A tryptophan, the only one at the site, is the most distinctive residue on the patch of a bacterial nitroreductase considered here. Around it lie helices, a short stretch of strand and several loops. The binder is a 73-residue minibinder, and each round applies one or more mutations to the best design so far, called the current lead. All structures and binding outcomes come from computational prediction, and none is measured.

Target sequence: MSNTFFDAIRHRRSIYAISKEAVISDEKIQEIVEEAVKHTPSSFNSQSSRVLVLLGEQSDKFWDLTTETLRVVTGGGEGFASTEEKMAAFRSGYGTILFFEDESVVRGLQEKFPSYEANFPIWSNQSNGMLQLVVWTALEAEGLGASLQHYNPLVDEQVKKEWSVPENWKLIAQLPFGKPVAPAGEKQFQPISERVKVSK

Starting binder sequence: GSSYMELLARLMEELREAARHSDDEGEVERAARKLKFAVLDYRDDDSIDSPSDVVNFALRELKEWRRRQRRRR

Structure prediction before any mutation:
């Protein structure tokens, strides 16, 4: 039990093959996201992160609009089939978590503390990244699989229109999730001694 | 991992070279499409997917090339 957190960290992988089979209730998904949002720290305790949970048909709509956006920007055609297949895999999942930052909070801090003007956008993204990892890890600890995607800023206008997202909410990342259909492959690790140094 | 990043670097350079040296819109468009699809098709066993910046780079290169062609008359 002393390593339950690290069991969850080691378990979390990028899982692309996902399905619509229910694993936990919609209420439990909401509770996980709310706990993560509540307890993930932020610079100056700004609490600037925002989340939209898309379930079922709403998740399907997100991947449909993303697919169409990608078809336009690529020109479509024969080369698009592999991209369509990847989009269909995300669409086959149970839901998608959309992560945002409230830029009005960031701007407000920049105005209050001009000496940190360049820092607040960086710290805002760092806070959102921590939230993304917490949600991802917690969902996979419950038996779901997920992967972290960045189709922003290509889809931002369509997302705002479809779900009436507030103008100040900047889309940061997307997390499609669902019951895993296949495990992740074997992961290779770079030498730890080159990534961690201890000074006494 | 690193073979994918080497592929992307190569495709980005191919697009830059075509955009700098070619008068053939088809050549520049093909290089841009090749790069866009390479990044959009990527997946890996424990990676984070970030295709939009590379797609936007490819769109920008083609747009700038077209703008330069219009100025040449």

## Round 1: D46I

Within the binder, the D46I change decreases predicted affinity for the target. It replaces an acidic side chain with a branched hydrophobic one in the loop between the binder's second and third helices. Neither the starting design nor the variant can be placed reliably on the target, so no contact accounts for the decline. The starting design remains the current lead.

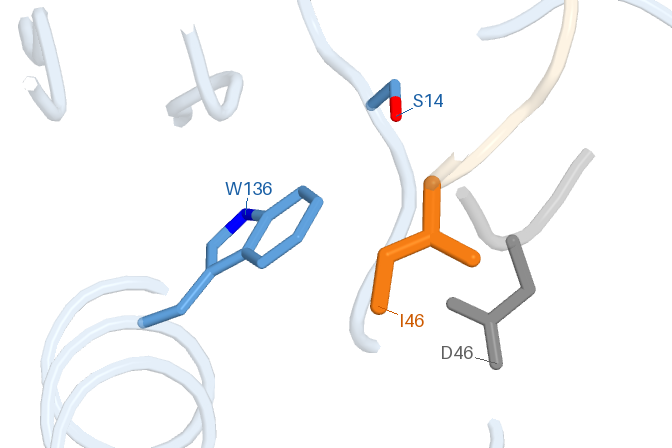
D46I near target S14 and W136, with the old binder overlaid on the new pose, the old side chain gray, the new one orange and target residues blue. Each close-up shows one of several predicted models, with close polar atoms joined by dashes; the text goes by what most predictions agree on, which may be fewer bonds.

## Round 2: D49N

Relative to the current lead, D49N makes the modelled interaction weaker. Asparagine keeps the size of this loop aspartate but lacks its charge. The charge may therefore matter, although the pose is too uncertain to identify a partner. The mutation is dropped.

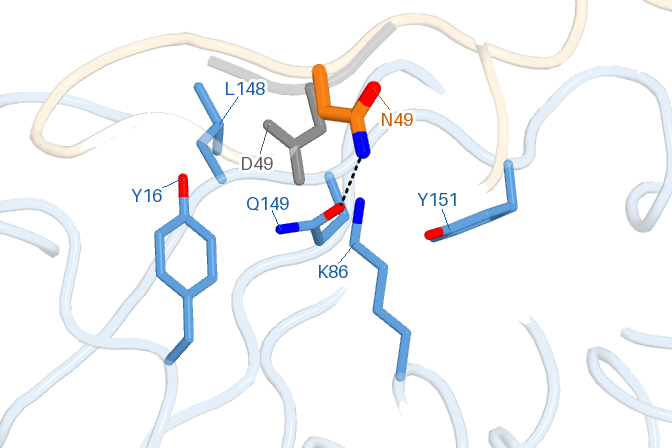
D49N with target Y16, K86, L148, Q149 and Y151.

## Round 3: D44K/S52W

In silico, the D44K/S52W variant's affinity declines. One mutation reverses a charge in the binder's loop, and the other puts a bulky ring in place of a small hydroxyl on helix 3. Placement stays uncertain, either could be responsible, and neither is kept.

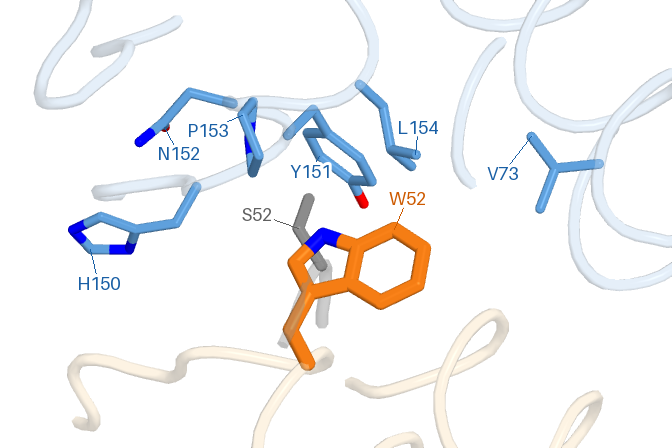
S52W with target V73 and the segment from H150 to L154.

## Round 4: F37T/D46Q

Under F37T/D46Q, predicted affinity goes down. Binder helix 2 loses an aromatic ring, and loop position 46 becomes longer and neutral. This is another decline involving D46, but F37T confounds the comparison and there are no dependable contacts to consult. The current lead stands.

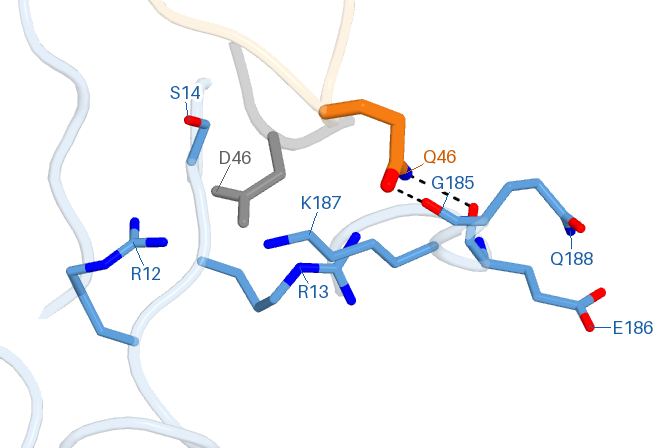
D46Q with target R12, R13, S14 and K187 among its neighbours.

## Round 5: V55M

The V55M binder is predicted to bind about as strongly as the current lead. A longer, more flexible hydrophobic side chain on helix 3 does not settle the binder into a defined position, and it is not adopted.

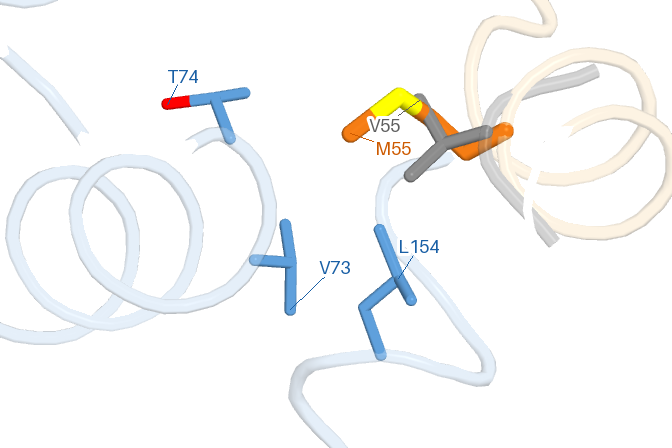
V55M with target V73, T74 and L154.

## Round 6: F37A/L40D

When evaluated, F37A/L40D neither helps nor hurts computed binding appreciably. The pair strips hydrophobic bulk from binder helix 2 and adds a negative charge. With no defined interface to disrupt, the tie says little about what these positions tolerate. The current lead is unchanged.

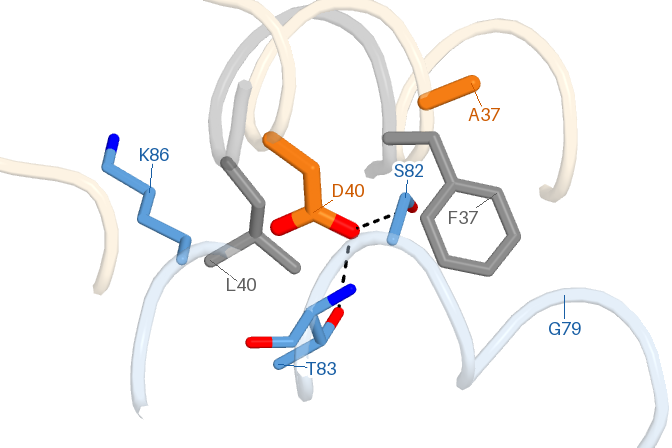
F37A/L40D with target G79, S82, T83 and K86, the old binder overlaid on the new pose.

## Round 7: I48H

The I48H change lowers the binder's expected affinity. A polar ring replaces an aliphatic side chain in the loop, which hints at a preference for hydrophobic character there. Both poses are unreliable, so the hint has no structural support, and I48 stays.

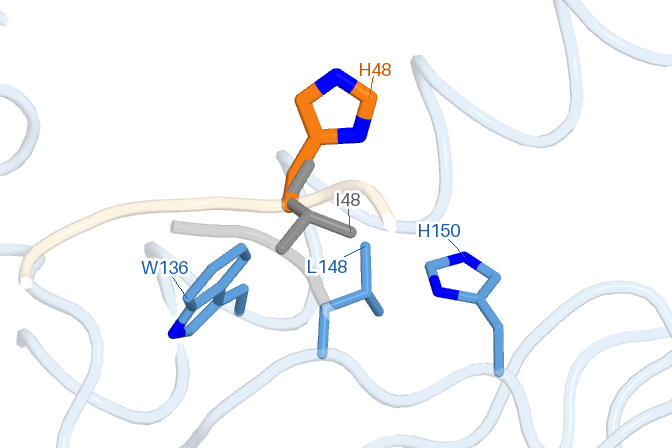
I48H with target W136, L148 and H150.

## Round 8: R43Y/D46Q

Compared with the current lead, R43Y/D46Q weakens the predicted interaction. The binder's loop gives up a positive and a negative charge and still has no settled position on the target. D46Q has now accompanied a decline with different partner mutations, which casts suspicion on it without isolating it. The pair is discarded.

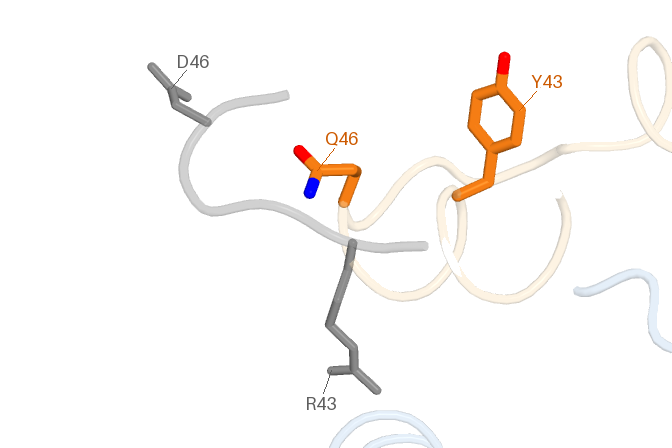
R43Y/D46Q with the old binder overlaid on the new pose and no target residue near enough to draw.

## Round 9: L40D/D46N

In silico, the L40D/D46N variant's affinity falls below that of the current lead. L40D on helix 2 was part of the neutral pair in round 6, so loss of the loop charge at binder position 46 is the likelier cause. The pose is too uncertain to check this, and neither mutation is retained.

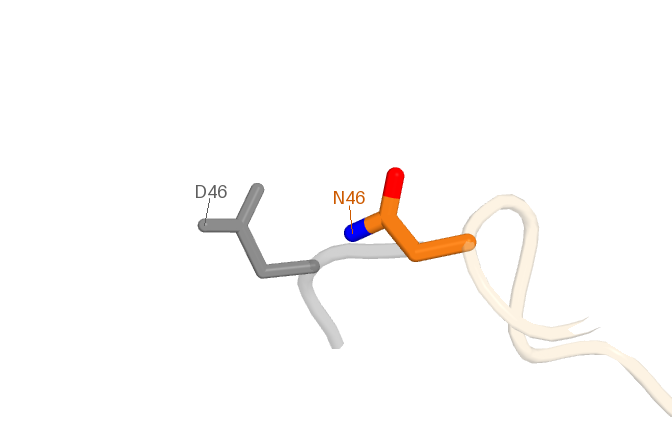
D46N with the old binder overlaid on the new pose and no target residue within drawing range.

## Round 10: R43F/S47L

Under R43F/S47L, modelled affinity drops. Both mutations turn polar residues of the binder's loop into hydrophobic ones. The added nonpolar surface yields no credible docking arrangement, leaving the decline unexplained. The starting design is still the current lead.

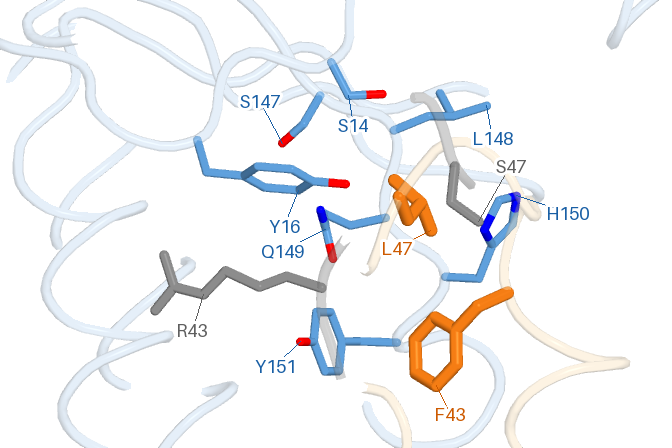
R43F/S47L with target S14, Y16 and the segment from S147 to Y151.

## Round 11: D44S/S50H

The D44S/S50H binder is predicted to bind far more strongly than the current lead. The binder's loop, previously without a reliable position, now makes defined contacts. Binder S44 hydrogen bonds to target Y16 through both its side chain and its backbone, while binder H50 packs against target H150.

A small, neutral hydroxyl plausibly fits beside the tyrosine more easily than a carboxylate, and histidine offers a flat packing surface that serine lacks. Neither mutation is tested alone, so the gain belongs to the pair. Both are carried forward in the new current lead.

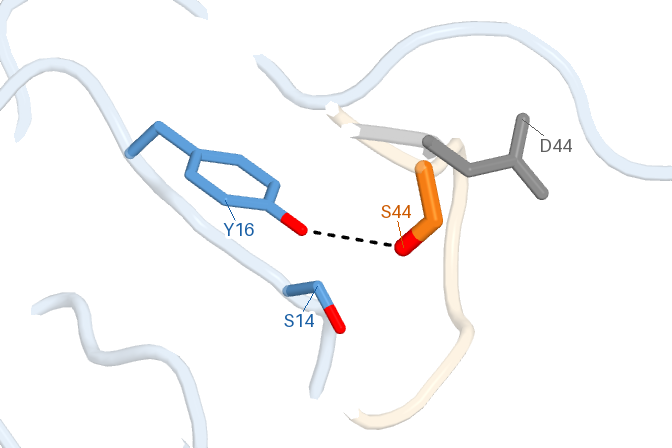
D44S with target S14 and Y16.

## Round 12: Y42Q/D49V

When evaluated, Y42Q/D49V hurts predicted binding severely. In the current lead, binder Y42 uses its backbone to hydrogen bond to target K86. Binder D49, in the same loop, forms a salt bridge with K86 and both hydrogen bonds to and packs against target Y16 and Q149. Its backbone also bonds to the target's main chain at L148 and H150.

The variant loses its defined pose altogether. Valine can supply neither the charge nor the side-chain hydrogen bonds, making D49V the more obvious suspect, in keeping with the decline for D49N. A contribution from Y42Q cannot be excluded, and both are rejected.

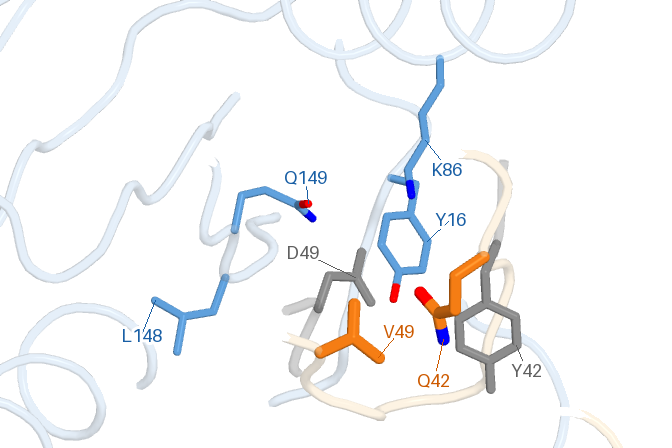
Y42Q/D49V with target Y16, K86, L148 and Q149.

## Round 13: Y42D/D46N

The Y42D/D46N change sharply decreases the binder's computed affinity. In the current lead, binder D46 sits in a basic cluster, forming salt bridges with target R12, R13 and K187 and hydrogen bonds with the side chain and backbone of target S14. After mutation the binder can no longer be placed reliably, so these contacts and the Y42 backbone bond to target K86 are unresolved.

Asparagine cannot balance the cluster's positive charge, an explanation that also fits the declines with isoleucine and glutamine at position 46. However, this round and the previous one both remove the binder's Y42 ring, which may matter in a way its backbone contact does not reveal. The current lead is retained.

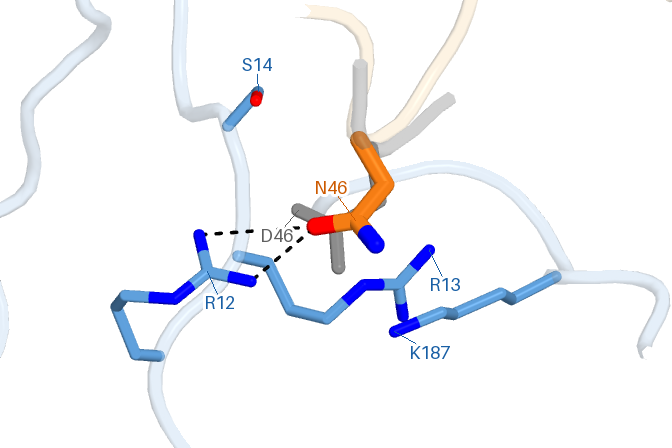
D46N with target R12, R13, S14 and K187.

## Round 14: I48M/N56L

Relative to the current lead, I48M/N56L makes the modelled interaction much stronger. On binder helix 3, N56 only grazes target P153 and L154, whereas L56 packs against both, as suits a nonpolar side chain facing nonpolar neighbours. In the loop, binder I48 rests against target W136 and L148, while M48 keeps only the L148 contact.

Nearby, binder H50 gains a hydrogen bond to target H150, while binder P51 and S52 lose packing against target H150 and Y151, respectively. The leucine offers the simplest explanation, but methionine may help the loop resettle, and the effects cannot be separated. Both mutations join the current lead.

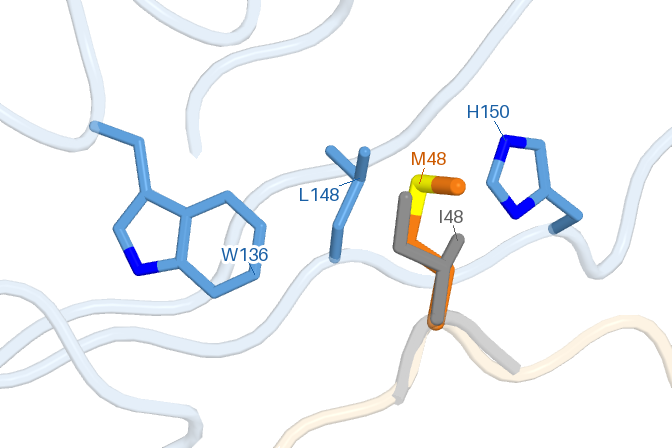
I48M with target W136, L148 and H150.

## Round 15: K36M

In silico, the K36M variant's affinity improves over the current lead. On binder helix 2, K36 hydrogen bonds to the backbone of target V73 and packs against target T74. M36 keeps the packing and gives up the hydrogen bond, and binder V55 also loses contact with V73.

The contacts alone do not explain the gain. One possibility is that methionine covers this largely nonpolar patch without the cost of partly burying a charge. K36M is carried forward.

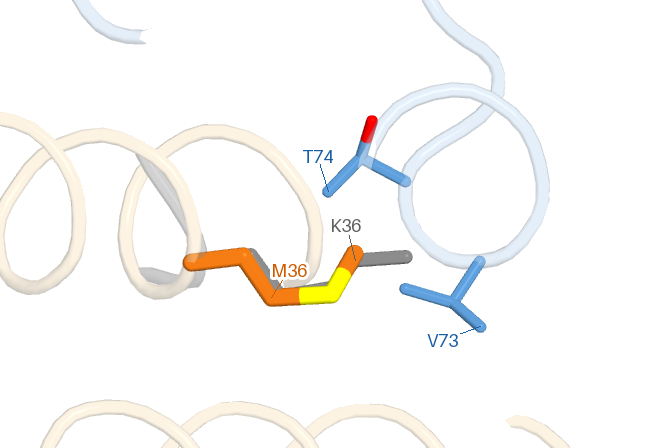
K36M with target V73 and T74.

## Round 16: P51T

Under P51T, predicted affinity goes down. At the start of binder helix 3, proline and threonine both pack against target Y151, and binder S52 even gains a main-chain hydrogen bond with target H150. The loss is therefore not evident from the contacts. Proline's rigidity may help hold the junction between loop and helix in shape, and P51 is kept.

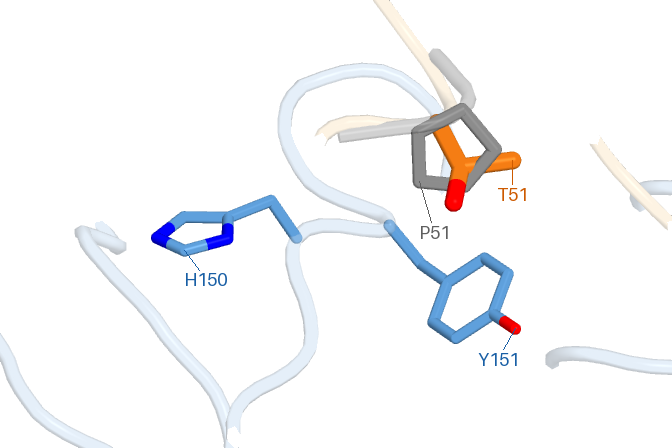
P51T with target H150 and Y151.

## Round 17: R33L/L40V

The R33L/L40V binder is expected to bind far more weakly than the current lead. Both positions lie on binder helix 2. R33 hydrogen bonds to the backbone of target T74 and G76, where a helix gives way to a loop, whereas L33 merely packs against T74. V40 preserves the contacts of L40, packing against target L70 and T83 and bonding through its backbone to target K86.

The lost arginine bonds are the visible difference. Valine is also shorter and less favourable in a helix than leucine, so it may share responsibility. Neither mutation is adopted.

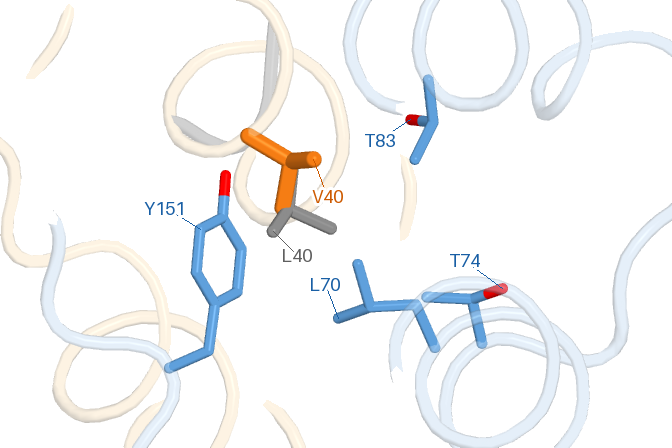
L40V with target L70, T74, T83 and Y151.

## The resulting design

The best design overall is the lead from round 15, carrying K36M/D44S/I48M/S50H/N56L. It has a confidently modelled interface and is predicted to bind far more strongly than the starting design.

Final binder sequence: GSSYMELLARLMEELREAARHSDDEGEVERAARKLMFAVLDYRSDDSMDHPSDVVLFALRELKEWRRRQRRRR

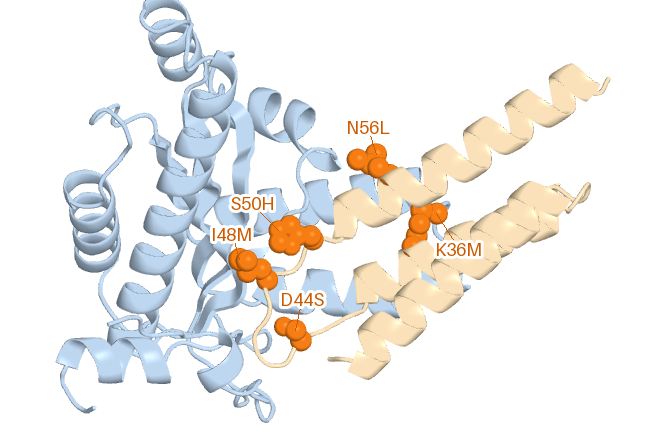
The final complex, with the target pale blue, the binder pale orange and side chains that differ from the start as orange spheres.

## What the target wants

The predictions favor a polar binder loop flanked by largely hydrophobic helix contacts. In the loop, they favor aspartate at 46 for target R12, R13 and K187, and aspartate at 49 for target K86, Y16 and Q149. A small hydroxyl at binder 44 beside target Y16 and a histidine at 50 against target H150 are favored as a pair.

The preferred hydrophobic contacts are binder M36 against target T74 and, jointly, binder M48 against target L148 and binder L56 against target P153 and L154. Binder F37 and L40 add packing around target T74, F80, L70 and T83, although neither is tested alone. The long hydrogen-bond donor R33 and the rigid P51 appear worth preserving.

The predictions argue against neutralizing either loop aspartate, replacing the proline with threonine, or combining leucine at 33 with valine at 40. Changes to binder Y42 also warrant caution, since each one tried accompanies a large predicted loss.